# Shaping a nanobody against a Tat pathway signal protein

An aspartate on a target loop sits among several nanobody side chains, with a methionine and a phenylalanine on a helix nearby. The target is a twin-arginine translocation pathway signal protein from Pseudomonadota, possibly just one domain of it. All structures and outcomes here are computed, and none comes from an experiment.

Target: MPKFVISRRQFCAVAAAAALARPLSAFAKPIQGPSSIEALLERARHALAIHGSRIARDDVIGLVDFGAPSHQPRFHIIELATGRAERVLVAHGRGSDPAHSGWLRSFSNQPGSKASSAGAYLTGALYEGQHGRSRRLIGLDESNSNAEARALVIHAADYVSPAMVTRFGKIGRSEGCLAVAAADRETVLDRLGPGRLIYVDKA

Starting nanobody: QVQLVESGGGLVRTGGSLRLSCAASGSDGVIVSVKWYRQAPGLQREWIATIYFDGTTEYASSVEGRFTGSRENEETVYLYLNNLEPEDTAVYYCEVSSFFDDDRYWGQGTQVTVSS

Residues are numbered sequentially along each chain, not by an antibody scheme. Each step mutates the nanobody and is compared with the incumbent, the best design so far.

## 1. What does Ser33→His + Arg104→Leu do?

Ser33 in CDR1 hydrogen-bonds to that aspartate, target Asp158, while Arg104 in CDR3 has no lasting contact. Computed binding goes down sharply. His33 keeps the hydrogen bond and Leu104 stays clear, but the pose shifts and nanobody Lys35 loses its salt bridge to Asp158. Crowding by histidine is plausible, though neither mutation is isolated.

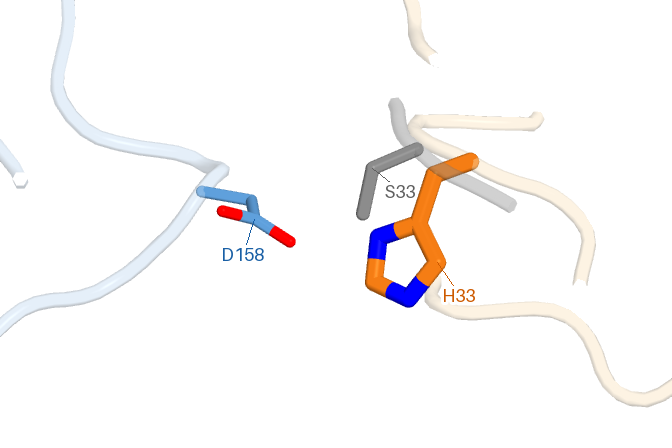
Ser33→His beside Asp158, with the old side chain gray, the new one orange and target residues blue. In every panel, a dashed line is a polar contact in that particular model; the text follows the consensus of the predictions, so the two can differ.

## 2. How does Phe53→Glu fare?

Phe53 in CDR2 rests against Met164, Arg167 and Phe168 of the target helix. The calculation strongly disfavors glutamate and finds no reliable binding arrangement. Despite the nearby arginine, this largely nonpolar surface probably suits a ring better than a charge.

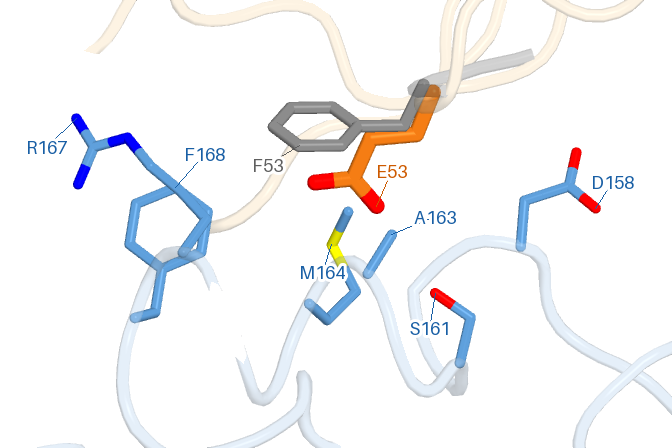
Phe53→Glu, overlaid on the earlier pose, near target Met164, Arg167 and Phe168.

## 3. What follows from Lys35→Phe?

Lys35 in CDR1 forms a salt bridge with target Asp158. The mutation is expected to reduce affinity greatly. Phenylalanine only grazes the aspartate, and nanobody Asp102 loses its hydrogen bond to target Tyr159. Nanobody Ser97 gains one to Asp158, apparently a poor substitute for the charge pair.

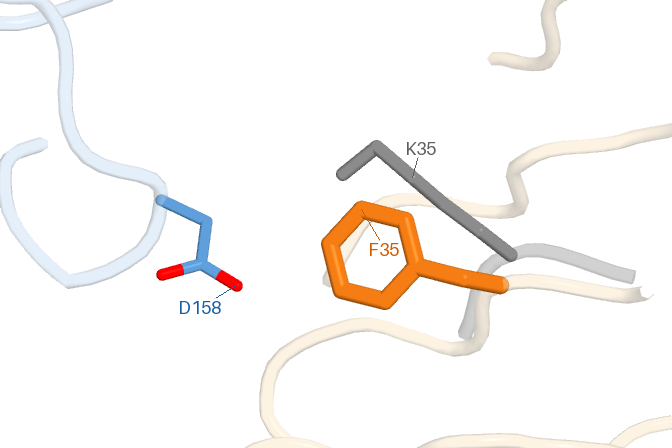
Lys35→Phe beside target Asp158.

## 4. What about Ser33→Pro + Phe53→Ile?

Ser33 hydrogen-bonds to target Asp158, and Phe53 covers the target helix. Computed binding falls steeply, and the complex cannot be modelled with confidence. Proline lacks the hydroxyl and isoleucine the flat ring, so either could be responsible.

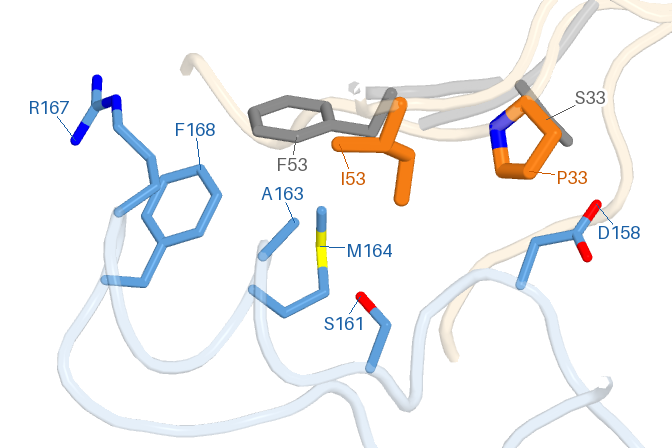
Ser33→Pro + Phe53→Ile, overlaid on the earlier pose, near target Asp158, Met164, Arg167 and Phe168.

## 5. Where does Asp102→Ile lead?

Asp102 in CDR3 hydrogen-bonds to target Tyr159 and lies against target Glu175. Isoleucine is heavily disfavored by the calculation. It still touches Glu175 but cannot bond to the tyrosine, and both the Lys35 salt bridge and nanobody Phe100's backbone bond to target Arg173 disappear. Asp102 probably helps position its loop.

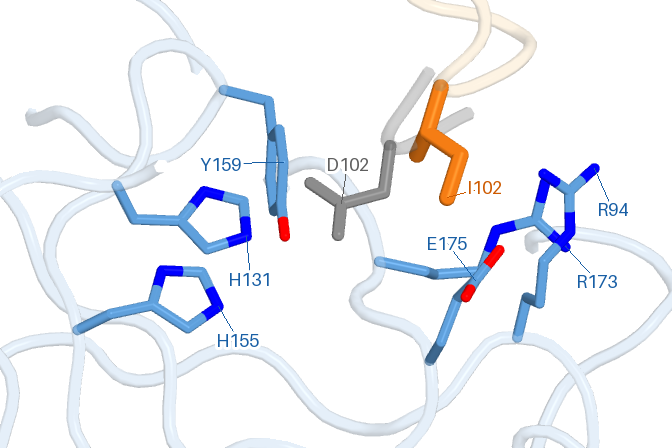
Asp102→Ile near target His131, Tyr159 and Glu175.

## 6. What comes of Asp101→Gln?

Asp101 in CDR3 only brushes target Arg94 and Tyr159. Computed binding goes down. Glutamine finds no stable partner, and the Lys35 salt bridge and Phe100 backbone bond are again lost. With so little direct contact, an indirect effect on loop shape seems likely.

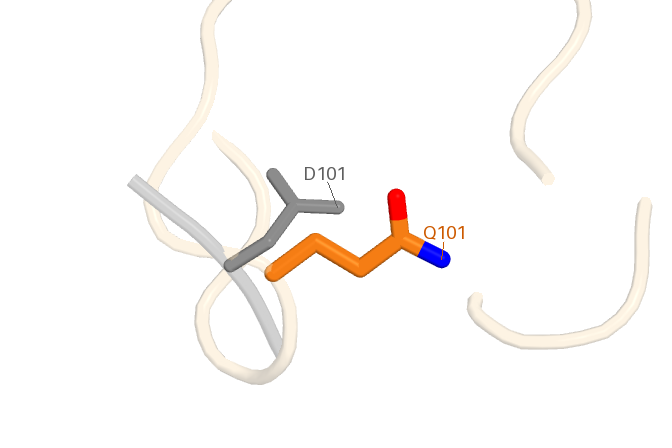
Asp101→Gln, with the old binder overlaid on the new pose and no target residue close enough to draw.

## 7. How is Tyr52→His received?

Tyr52 in CDR2 lies against target Asp158. Histidine is expected to reduce affinity. It hardly reaches the aspartate, the Lys35 salt bridge goes, and nanobody Val32 leaves target Met164. This position may need a longer side chain.

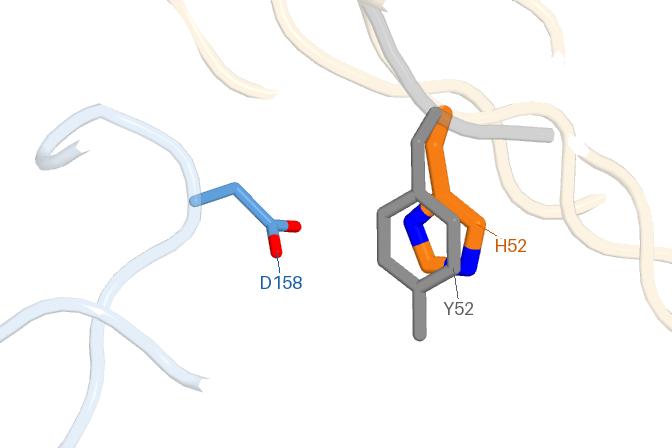
Tyr52→His beside target Asp158.

## 8. What happens with Phe99→Arg?

Phe99 in CDR3 touches target His100, Met164, Phe168, Lys170, Ile171 and Gly172. Computed binding goes up, and this design becomes the incumbent. Arginine retains only the Phe168 contact, but nanobody Phe100 now bonds backbone to backbone with target Arg173, and Asp101 forms a salt bridge with target Arg94. Nanobody Asp103 also escapes the like charge of target Glu175. The gain probably comes from the whole loop settling differently.

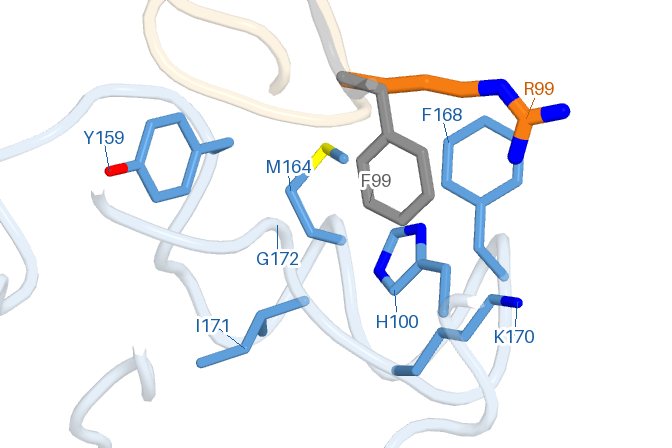
Phe99→Arg near target His100, Met164, Phe168 and Gly172.

## 9. What is the effect of Val32→Leu?

Val32 in CDR1 sits against target Asp158 and Met164. The calculation disfavors leucine by a wide margin. It touches target Tyr159 and Met164 but leaves Asp158, and the Lys35 salt bridge breaks. Its extra length may push CDR1 off the aspartate.

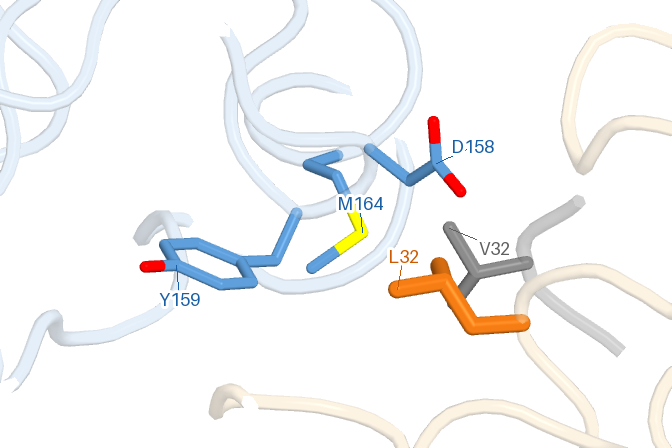
Val32→Leu among target Asp158, Tyr159 and Met164.

## 10. How does Tyr52→Arg + Phe100→Tyr turn out?

Tyr52 touches target Asp158 and Ala182, while Phe100 bonds through its backbone to target Arg173. The pair is expected to enhance affinity, and both mutations join the incumbent. Arg52 forms a salt bridge with Asp158 and still reaches Ala182. Tyr100 keeps the backbone bond and leans on target His100. The new charge pair is an appealing explanation, but neither mutation is tested alone.

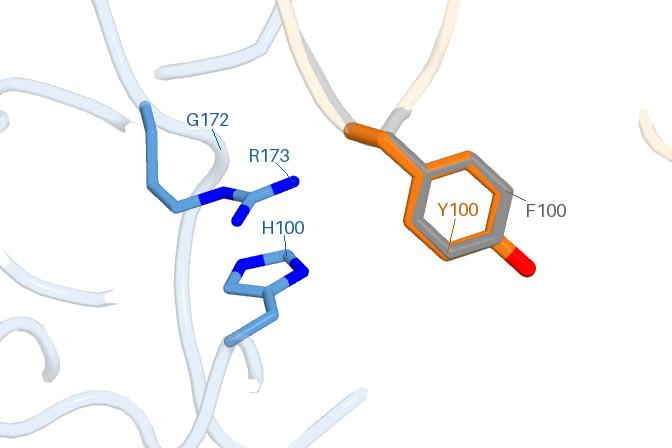
Phe100→Tyr near target His100, Gly172 and Arg173.

## 11. What does Arg99→Phe do in this setting?

Arg99 rests on target Phe168. With phenylalanine restored, computed binding drops. The ring regains its broad contacts, but Tyr100 loses the backbone pairing with target Arg173, and Asp103 returns close to target Glu175. As in step 8, the seating of the loop seems to matter more than how much one side chain touches.

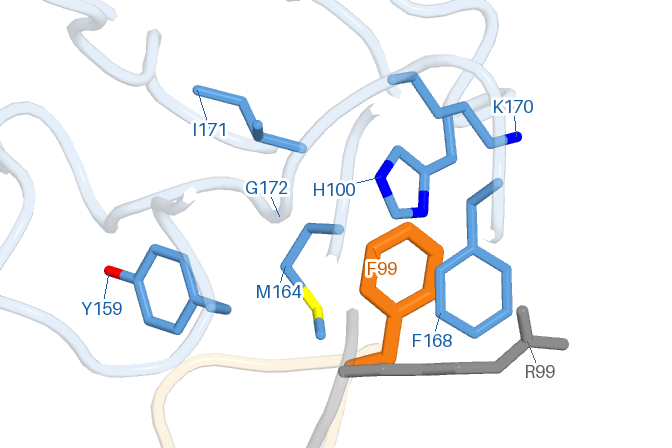
Arg99→Phe near target His100, Met164, Phe168 and Gly172.

## 12. What results from Val30→Ile + Asp101→Gly?

Val30 in CDR1 touches target Phe168, and Asp101 forms a salt bridge with target Arg94. Computed binding is about unchanged, so the incumbent stays. Ile30 keeps the Phe168 contact, while Gly101 merely skims target Tyr159 and Arg173. The salt bridge looks dispensable, unless the two mutations offset each other.

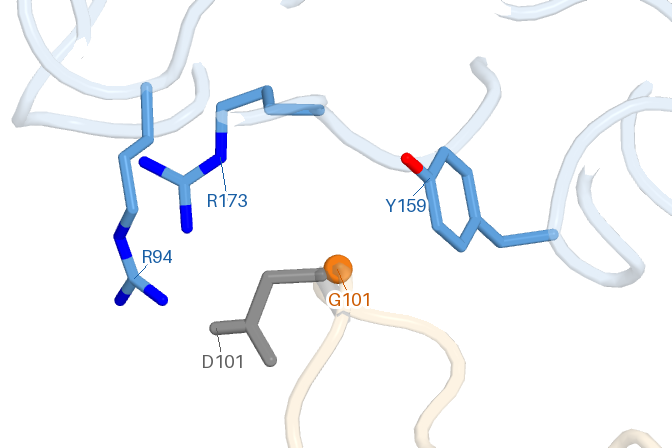
Asp101→Gly near target Arg94, Tyr159 and Arg173.

## 13. How does Ser33→Tyr compare?

Ser33 still hydrogen-bonds to target Asp158. Tyrosine is expected to reduce affinity substantially. It touches the aspartate without bonding to it, suggesting that serine's hydroxyl is useful because it sits on such a short side chain.

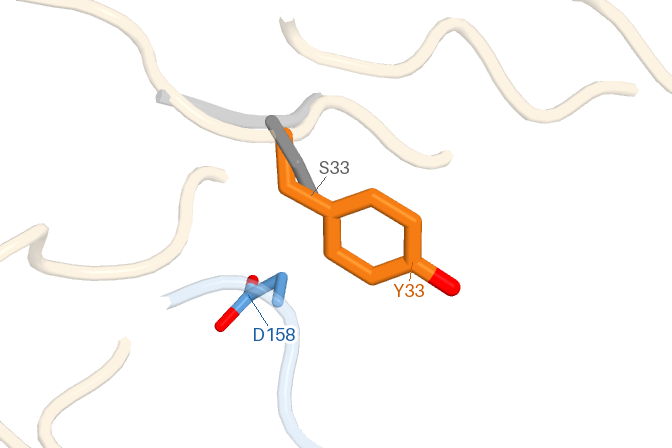
Ser33→Tyr beside target Asp158.

## 14. And Asp101→Lys?

Asp101 is paired with target Arg94. Lysine is strongly disfavored by the calculation, which yields no trustworthy pose. Since glycine is tolerated in step 12, the lost salt bridge is unlikely to be the whole cause. A long, positive side chain near target Arg94 and Arg173 probably adds repulsion or disturbs the loop.

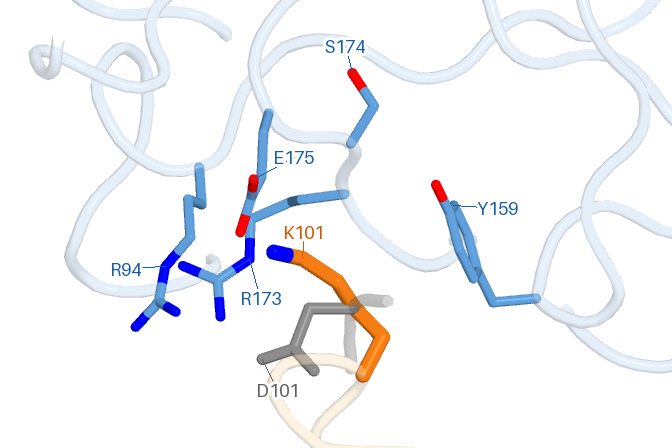
Asp101→Lys near target Arg94 and Arg173.

## 15. What does Val32→Ala bring?

Val32 contacts target Asp158 and Met164. The calculation favors alanine, which is carried into the incumbent. Ala32 touches target Asp158 and Tyr159, Arg52 now packs against Asp158, and Arg99 reaches Met164. Together with the leucine result, this suggests that a smaller side chain lets its neighbors close in.

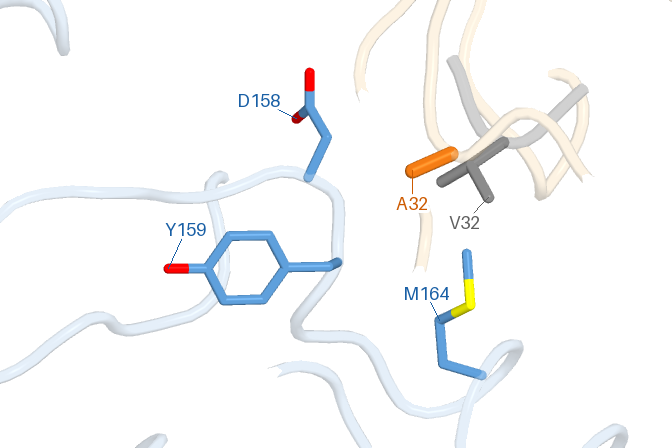
Val32→Ala among target Asp158, Tyr159 and Met164.

## 16. How does Ser33→Tyr behave next to Ala32?

Ser33 has kept its hydrogen bond to target Asp158. Computed binding again goes down sharply. Tyrosine touches the aspartate without that bond, the Lys35 salt bridge is lost, and Ala32 leaves target Tyr159. Shrinking the neighbor apparently makes no room for a ring.

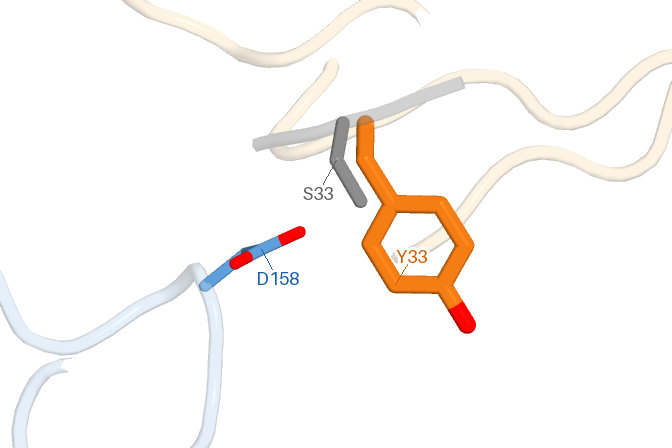
Ser33→Tyr next to target Asp158.

## 17. What of Val30→Ile + Tyr100→Gly?

Val30 touches target Phe168, and Tyr100 pairs through its backbone with target Arg173. This combination is expected to reduce affinity and is not kept. Ile30 and Gly100 preserve those contacts, but Asp102 leaves target His131. Glycine may loosen the loop, although its effect is not separated from isoleucine's.

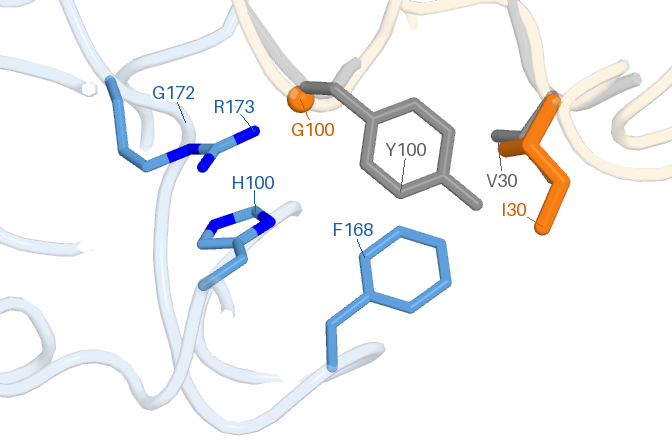
Val30→Ile + Tyr100→Gly near target His100, Phe168 and Arg173.

## Which design comes out on top?

The incumbent from step 15 does, carrying Val32→Ala + Tyr52→Arg + Phe99→Arg + Phe100→Tyr. Its computed binding is far above that of the start, and its interface is predicted with confidence.

Final nanobody: QVQLVESGGGLVRTGGSLRLSCAASGSDGVIASVKWYRQAPGLQREWIATIRFDGTTEYASSVEGRFTGSRENEETVYLYLNNLEPEDTAVYYCEVSSRYDDDRYWGQGTQVTVSS

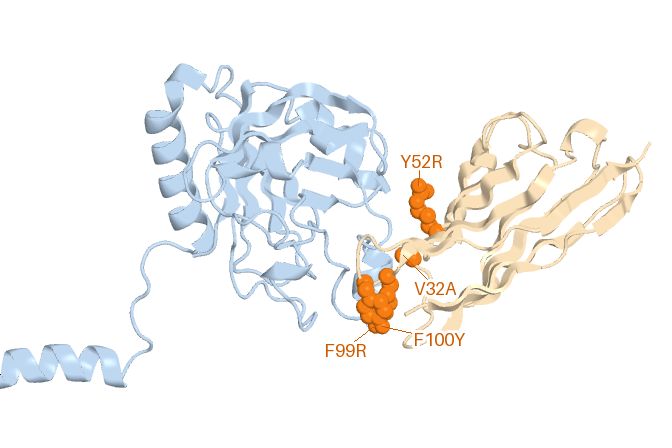
The whole final complex, with the target pale blue, the nanobody pale orange and side chains that differ from the start as orange spheres.

## What does this target want from a binder?

Around target Asp158, the predictions favor positive charges at nanobody positions 35 and 52, a small hydroxyl at 33 and alanine at 32. Many disfavored designs lose the Lys35 salt bridge, even when mutated elsewhere.

On the target helix, they favor keeping Phe53 against Met164, Arg167 and Phe168. Nanobody Val30 and the framework's Glu74 add contacts there, though neither is tested alone.

In CDR3, they favor arginine at 99, probably an aromatic residue at 100 with its backbone paired to target Arg173, and Asp102 bonded to target Tyr159. Position 101 accepts aspartate and seemingly glycine.

The predictions argue against bulk at 32 or 33, histidine at 52, glutamate at 53, glutamine or lysine at 101, and nonpolar replacements for Lys35 or Asp102.